# Fitting a nanobody to a cellobiose-specific IIA component

The surface covered by this nanobody was helical, a mixture of aromatic and aliphatic side chains, small glycines and charged groups. It belonged to the cellobiose-specific IIA component of a phosphotransferase system (PTS) from Mycoplasmatota. Every structure and outcome described here was computed, and none was measured.

Target sequence, which may be one domain of the protein: MAKTWNFEEISFTIIAFAGEAKGHAMGAINAAKNGRFEEAENLIEEAEKSILTAEKTHMDIVSAEAGGEKITFPILFIHAEDQLLTTQTIILLAKEFIDVYKKIGK

Starting nanobody (VHH, 118 residues): EVQLVESGGGVVQPGRSLRLSCAASGFTFSSYALHWVRQAPGKGLEWIGNIGRYDNAYYNPSLKSLVTISRDDSTNTLYLQMNSLRAEDTAIYYCARPEKDEPPKIYWGKGTLVTVSS

A model of the two together, with the target as the first chain:
């Protein structure tokens, strides 16, 4: 039972879950801006769950290539990796923005 | 129960604009990021873009100047505005919603066909 890779579908899966995580992270910033800090922290937690799904999907491909499987990557996969990495950065910054809003009281 | 139904496809002339809709039901629409994807005849999937819960939209760089994604949470509707259509934009257009599950899955609409032809 050889594993068959549909790289368009896999790439879209990474983009989809990174996009969900990005939405949660941006929502967290908005919540913190408006003083809803418990909501902001919950949204960061949700962002981290969603980005983990994207990260696991990405690692499955990395593991297959490291195991010697010849893989041709479509342009969509390169974009998926860009979305994954930028979303990781957005989550880190959203956490910092929450701390800033807490410190300035509003 | 989750349903996504695209509409607004059809035959259009090159250079014209077209707005597609995706009617959503069976879930809390405002809680999810939503995506547009297309598939030209005989080709793989091409991601067009997404829009998050807070109207933050992101696009495939090759399409960025040609498309706009929006959402209306009051009517549970996702939109794709396409401008300056060309023959290469002929495709089936799908909306999609990711679901955190194990394994993760994506709910797909049935698609709507857009044909750009003189």
């Amino acid at each position: 039972m050889a594993k068959t890779w549909n790289f368009e579908e896999i790439s879209f899966t990474i983009i989809a879950f990174a996009g969900e995580a990005k939405g949660h992270a941006m929502g967290a910033i908005n919540a913190a801006k408006n003083g809803r800090f418990e909501e902001a922290e919950n949204l960061i937690e949700e962002a981290e769950k969603s980005i983990l799904t994207a990260e696991k999907t990405h690692m499955d491909i990395v593991s297959a290539e490291a195991g010697g499987e010849k893989i041709t990557f479509p342009i969509l996969f390169i974009h998926a990796e860009d979305q994954l990495l930028t979303t990781q950065t957005i989550i880190l910054l959203a956490k910092e923005f929450i701390d800033v809003y807490k410190k300035i009281g509003k | 129960e989750v349903q996504l139904v695209e509409s607004g496809g059809g035959v259009v002339q090159p250079g014209r604009s077209l707005r597609l809709s995706c009617a959503a039901s069976g879930f809390t629409f405002s809680s999810y990021a939503l995506h547009w994807v297309r598939q030209a005849p005989g080709k793989g999937l091409e991601w067009i873009g997404n829009i998050g819960r807070y109207d933050n939209a992101y696009y495939n760089p090759s399409l960025k100047s040609l498309v706009t994604i929006s959402r209306d949470d009051s009517t549970n509707t996702l939109y794709l505005q396409m401008n300056s259509l060309r023959a290469e934009d002929t495709a089936i257009y799908y909306c999609a919603r990711p679901e955190k599950d194990e394994p993760p899955k994506i709910y797909w609409g049935k698609g709507t066909l857009v044909t750009v032809s003189s």

Residues are numbered sequentially along each chain, without an antibody numbering scheme. Each round made substitutions in the parent sequence, meaning the best design so far, and compared the variant with it. The starting nanobody could not be placed reliably on the target.

Round 1. The CDR3 substitution E99Q left the ranking about the same. It removed a negative charge from the binder while keeping the size of the side chain. Neither version settled into a credible pose, so there were no contacts to compare, and the starting design remained the parent sequence.

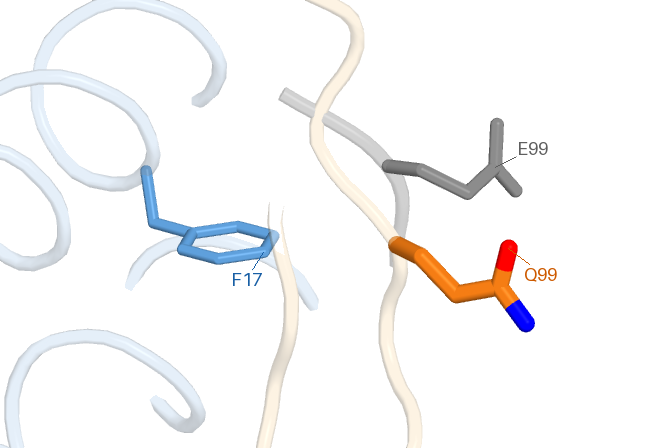
E99Q is shown near target Phe17, with the old side chain in gray, the new one in orange and the target in blue. The close-ups each come from a single predicted structure, whose polar contacts are dashed; the discussion ignores those that don't recur across predictions.

Round 2. With H35L+P98W+I106V, the design ranked lower and was set aside. The substitutions removed a polar ring from CDR1 and, in CDR3, exchanged a proline for a bulky aromatic and shortened an isoleucine. The binding position stayed uncertain, and the decline could not be assigned to any one change.

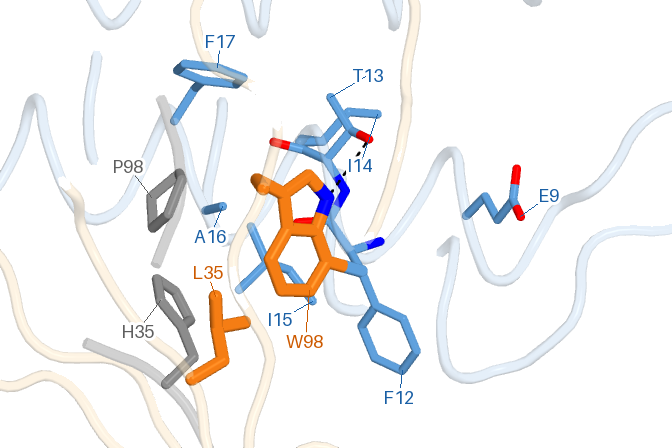
P98W and H35L are shown with target Glu9 and the stretch from Phe12 to Phe17.

Round 3. R53W, in CDR2, made the modelled interaction stronger. Where the arginine version had lacked a dependable pose, binder Trp53 now lay against target Gly23 and His24. Glycine leaves a helix surface open, and the broad indole ring plausibly found a resting place there. The variant became the parent sequence.

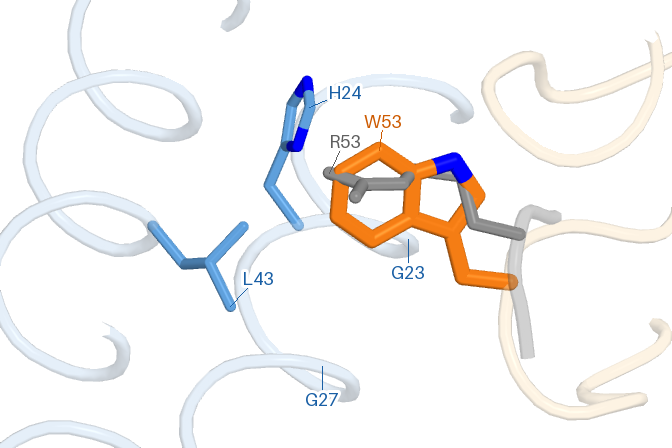
R53W is shown with target Gly23, His24, Gly27 and Leu43.

Round 4. E99D ranked far higher and was carried forward. Binder residue 99 only grazed target Phe17 before and after, so its own contacts did not explain the gain. Elsewhere, the backbone of binder Ala33 gained a hydrogen bond to target Glu20, binder Pro103 replaced Pro104 against target Phe17 and Thr53, and binder Lys100 lost a salt bridge to target Glu46. The shorter acid may have acted by changing how CDR3 sat.

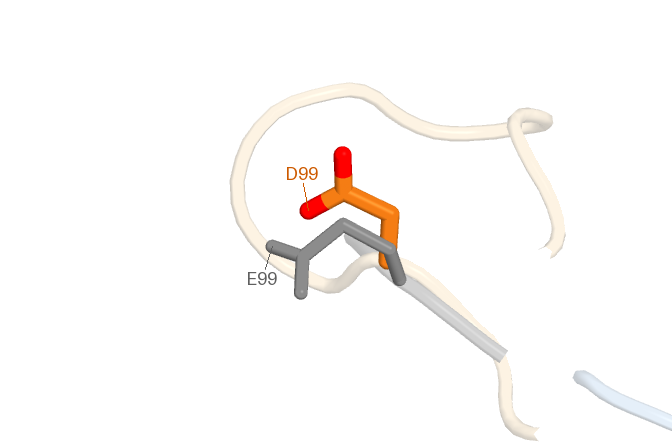
E99D is shown with no target residue near enough to draw.

Round 5. After E102P, the modelled interaction became much weaker. Binder Glu102 had made no consistent contact with the target, yet the proline variant could no longer be placed with confidence. Proline restricts the backbone and may have excluded a CDR3 shape that the interface depended on. Glu102 stayed.

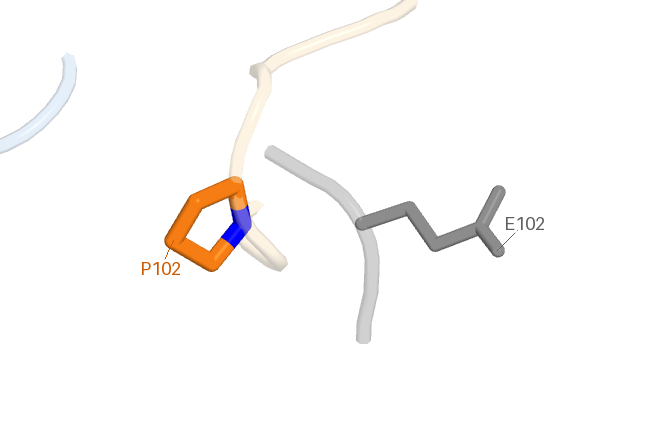
E102P is shown with the variant laid onto the parent's pose and no target residue close enough to draw.

Round 6. The CDR2 substitution Y58K ranked far lower and was dropped. Binder Tyr58 had rested against target Lys22, whereas the variant had no reliable pose. An aromatic ring can lie along the hydrocarbon part of a lysine, so the exchange probably cost packing and may also have brought two positive charges together.

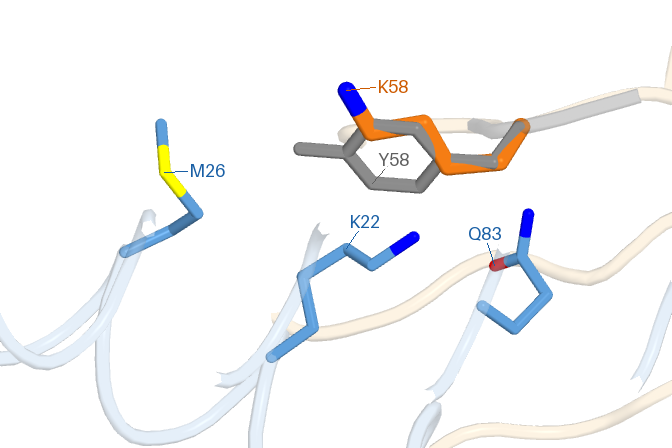
Y58K is shown laid onto the parent's pose, with target Lys22, Met26 and Gln83.

Round 7. W53A greatly weakened the modelled interaction. The binder's tryptophan had covered target Gly23 and His24, but alanine made no lasting contact. The hydrogen bond from binder Ala33 to target Glu20 also disappeared, and binder Pro103 left target Phe17 and Thr53, with Pro104 picking up only Thr53. A methyl group seemed too small to support this arrangement, and the parent sequence kept Trp53.

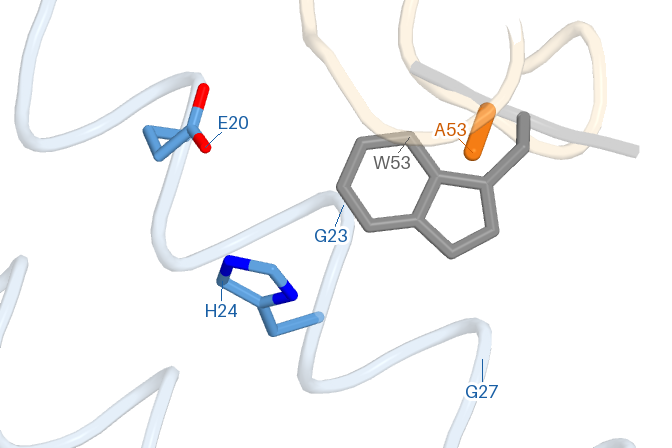
W53A is shown with target Glu20, Gly23, His24 and Gly27.

Round 8. Y58W ranked far below the parent sequence. Binder Trp58 kept the tyrosine's contact with target Lys22 and also reached Ile90. In CDR3, however, Pro104 displaced Pro103 from target Phe17 and Thr53, and binder Ile106 lost Phe17. The larger ring may have gained its local contact at the expense of the overall fit, and Tyr58 was retained.

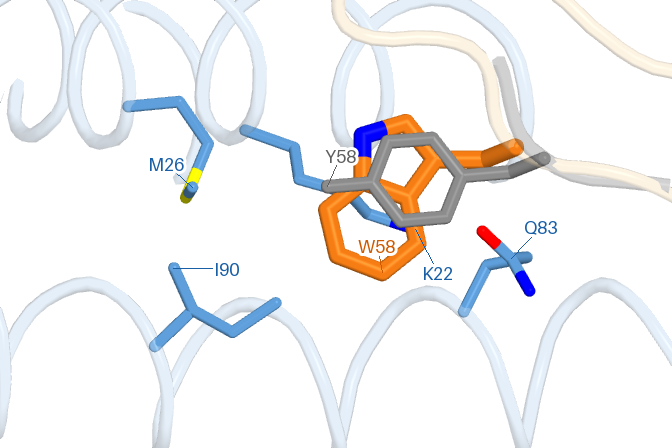
Y58W is shown with target Lys22, Met26, Gln83 and Ile90.

Round 9. The combination W53R+P98L+P103D ranked lower, and the nanobody adopted a different pose. Binder Arg53 found no steady replacement for the tryptophan's contacts with target Gly23 and His24. Binder Leu98 touched target Ala16 and Phe17, as proline had, but lost Glu20, while binder Asp103 gave up the packing on target Phe17 and Thr53. Putting a charge in place of that packing could have been costly, but the effects were not separable. None was kept from this round.

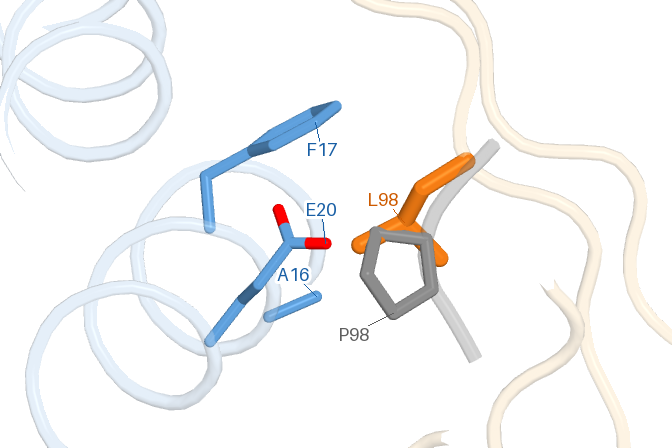
P98L is shown with target Ala16, Phe17 and Glu20.

Round 10. With Y54E in CDR2, the modelled interaction was much weaker. Binder Tyr54 had lain against target Gly27 and Asn30 and formed a hydrogen bond to the latter. Glutamate can accept hydrogen bonds but offers no flat ring for packing, which may be why the variant had no well-defined pose. The tyrosine stayed.

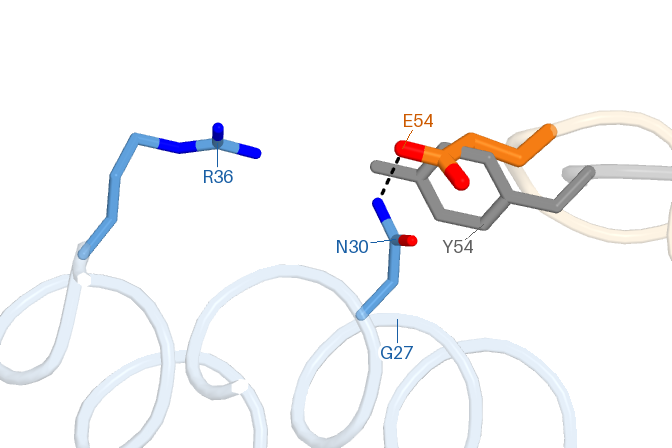
Y54E is shown with target Gly27, Asn30 and Arg36.

Round 11. L34M+W53R+P98L ranked higher and became the parent sequence. The pose shifted, and binder Arg53 formed a salt bridge with target Glu46 in place of the tryptophan's packing. Binder Leu98 kept the proline's contacts with target Ala16, Phe17 and Glu20, while binder residue 34 still made no consistent contact. Binder His35 moved from target Phe12 and Ile15 to pack against Glu20 and hydrogen-bond to it, and binder Ala33 traded its backbone hydrogen bond to Glu20 for packing. This variant differed from that of round 9 only in having Met34 and keeping Pro103, so either or both could have accounted for the opposite outcome.

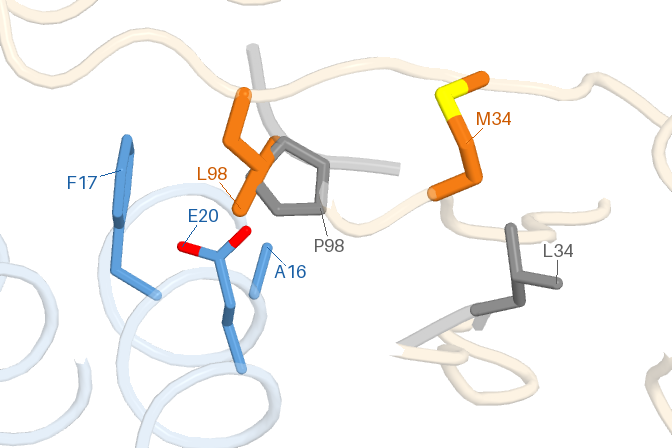
P98L and L34M are shown with target Ala16, Phe17 and Glu20.

Round 12. L98F made the modelled interaction far weaker and was discarded. The new ring touched the same target residues as leucine, namely Ala16, Phe17 and Glu20. Farther away, binder Tyr58 lost target Met26 and binder Ile106 lost target Phe12, suggesting that extra bulk at the centre loosened the packing on either side.

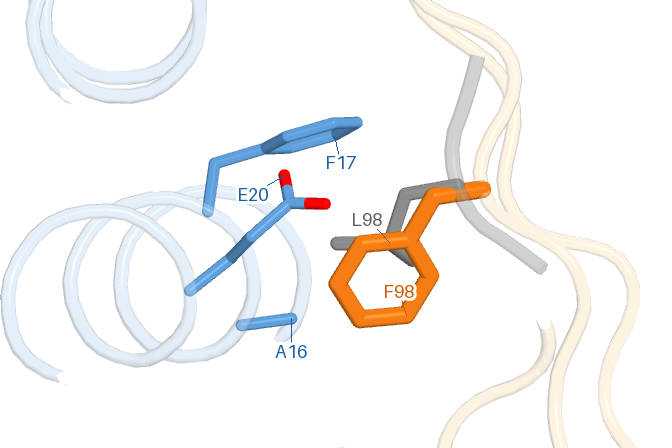
L98F is shown with target Ala16, Phe17 and Glu20.

Round 13. The ranking was essentially unchanged by K100S. Binder Lys100 had contacted target Phe17, Lys49 and Ser50 and formed a salt bridge with Glu20, whereas serine made only a hydrogen bond to target Thr53. Either that bond compensated, or the lysine contributed less than its contacts implied. The parent sequence stayed as it was.

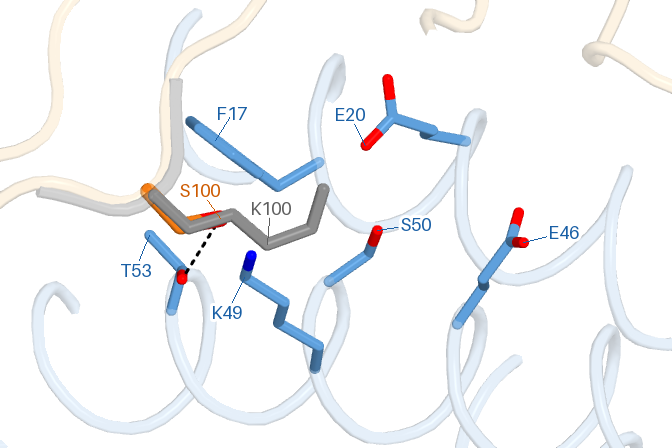
K100S is shown with target Phe17, Glu20, Glu46, Lys49, Ser50 and Thr53.

Round 14. H35K, in CDR1, ranked far lower and was not kept. Binder His35 had supplied both packing and a hydrogen bond at target Glu20, and with lysine the pose became uncertain. Although a positive charge might seem a natural partner for glutamate, the compact ring and its bonding geometry probably mattered more.

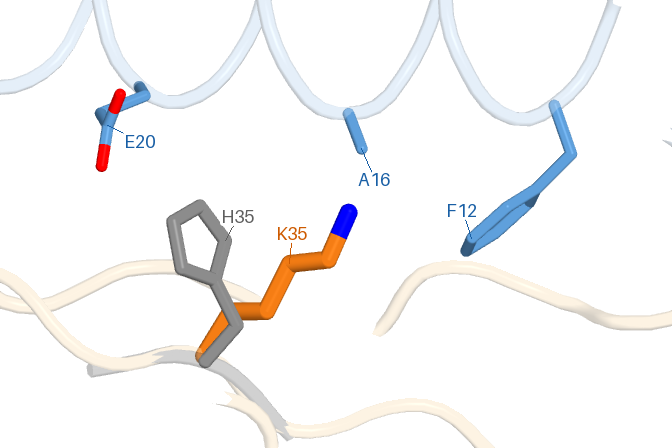
H35K is shown laid onto the parent's pose, with target Phe12, Ala16 and Glu20.

Round 15. The modelled interaction weakened sharply with N56R. Binder Asn56 had donated a hydrogen bond to the backbone of target Gly23. Arginine instead formed a salt bridge with target Glu39, but also approached the like charge of target Arg36. Binder Tyr58 exchanged target Lys22 for Gly27, and binder Trp47 and Tyr54 lost target Phe12 and Glu39, respectively. The new ion pair apparently could not offset these disturbances, and Asn56 stayed.

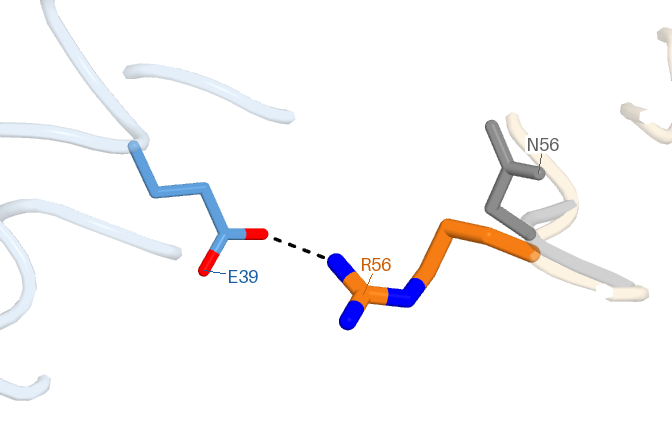
N56R is shown with target Glu39, the old binder having been laid onto the new pose.

Round 16. K100P ranked about level with the parent sequence and was not adopted. In place of the lysine's packing and salt bridge, proline rested against target Thr53, and binder Trp47 gained a contact with target Ile15. Together with round 13, this suggested that position 100 needed neither a long side chain nor a charge.

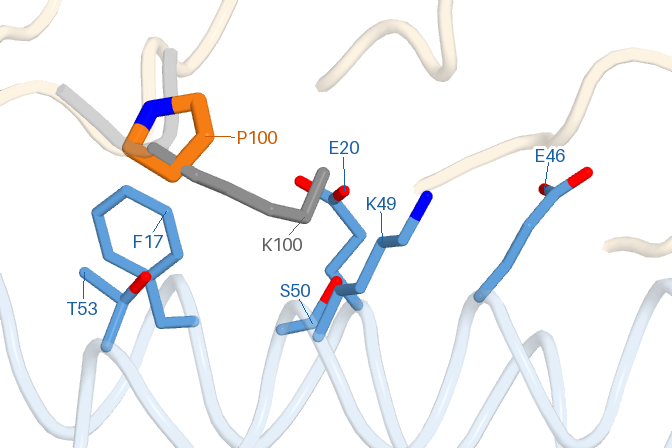
K100P is shown with target Phe17, Glu20, Glu46, Lys49, Ser50 and Thr53.

Round 17. N56Q gave a weaker modelled interaction. Glutamine carries the same amide one methylene farther out, and it touched target Gly27 instead of bonding to the backbone of Gly23. Both longer replacements had now lost that bond, which pointed to the reach of asparagine as the useful feature. Asn56 was again retained.

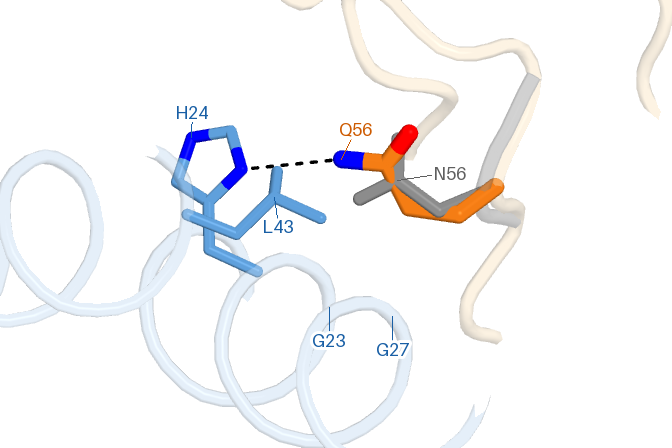
N56Q is shown with target Gly23, His24, Gly27 and Leu43.

Round 18. A33L ranked much lower and was dropped. Binder Ala33 had touched only target Glu20, while leucine also reached Gly23 and His24. Binder Trp47 gained target Ile15, and binder Asn50 and Tyr54 gained hydrogen bonds to the target's Gly19 backbone and Glu39, respectively. However, binder Arg53 lost its salt bridge to target Glu46, and binder Asn56 and Tyr58 both lost target Gly23. The larger side chain may have levered CDR2 away from more valuable contacts.

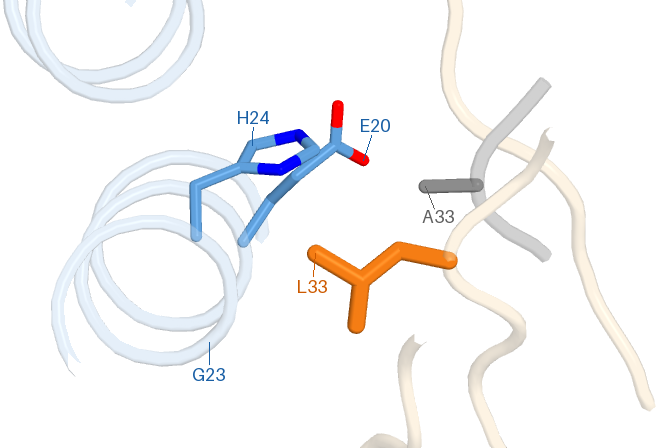
A33L is shown with target Glu20, Gly23 and His24.

Round 19. L98H left the modelled interaction far weaker. Binder Leu98 had fitted against target Ala16, Phe17 and Glu20, but the histidine variant could not be positioned reliably. A rigid, polar ring probably suited this partly hydrophobic spot less well than an aliphatic side chain, and leucine was kept.

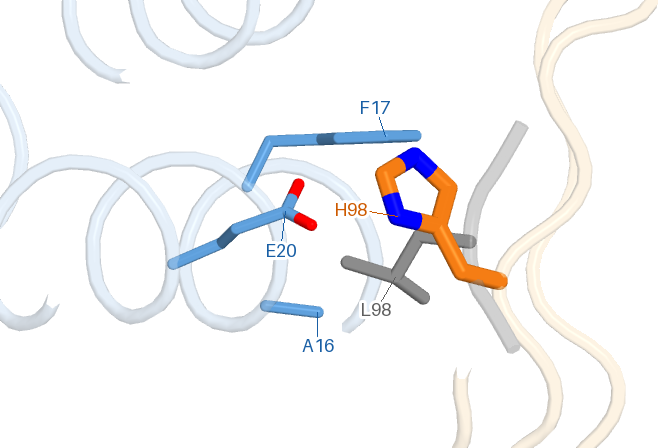
L98H is shown with target Ala16, Phe17 and Glu20.

The best design overall came from round 11. It ranked far higher than the start, and its interface was predicted with confidence. Its net substitutions were L34M+P98L+E99D, since position 53 had returned to arginine.

Final sequence: EVQLVESGGGVVQPGRSLRLSCAASGFTFSSYAMHWVRQAPGKGLEWIGNIGRYDNAYYNPSLKSLVTISRDDSTNTLYLQMNSLRAEDTAIYYCARLDKDEPPKIYWGKGTLVTVSS

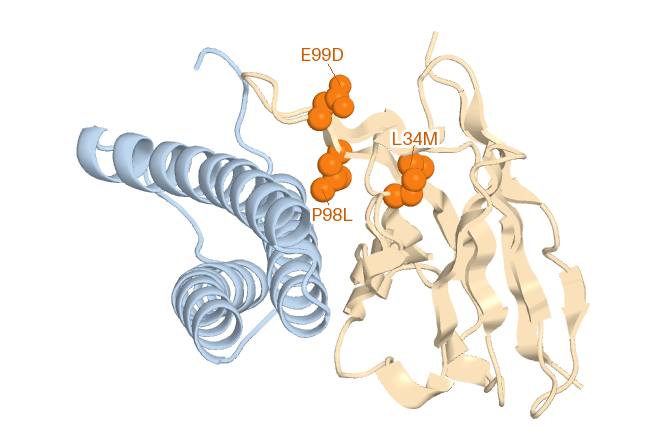
The whole final complex is shown with the target in pale blue, the binder in pale orange and the side chains that differ from the start as orange spheres.

Against this target, the predictions favored a close, uncrowded fit around target Ala16, Phe17 and Glu20. On the binder, that meant a small alanine at 33, a hydrogen-bonding histidine at 35 and an aliphatic side chain at 98. Target Phe12 was covered by binder Ile106 and the hydrophobic framework residues Val37, Leu45, Trp47 and Trp108, while binder Pro104 lay against target Phe17 and Thr53, although none of these binder positions was varied alone.

In CDR2, the favored arrangement had Asn56 bonded to the backbone of target Gly23, Tyr58 across target Lys22, Gly23 and Met26, and Tyr54 against target Glu39 and Leu43. Position 53 called for a large side chain suited to the pose, finally an arginine paired with target Glu46. In CDR3, Asp99 was preferred to glutamate despite making little contact, Glu102 ended up paired with target Lys56, and position 100 tolerated serine or proline.

The predictions disfavored added bulk at binder positions 33 and 58, aromatic rings at 98, longer side chains at 56, lysine at 35 or 58, alanine at 53, glutamate at 54 and proline at 102. They generally favored preserving the fit across the whole site over adding a contact at one spot.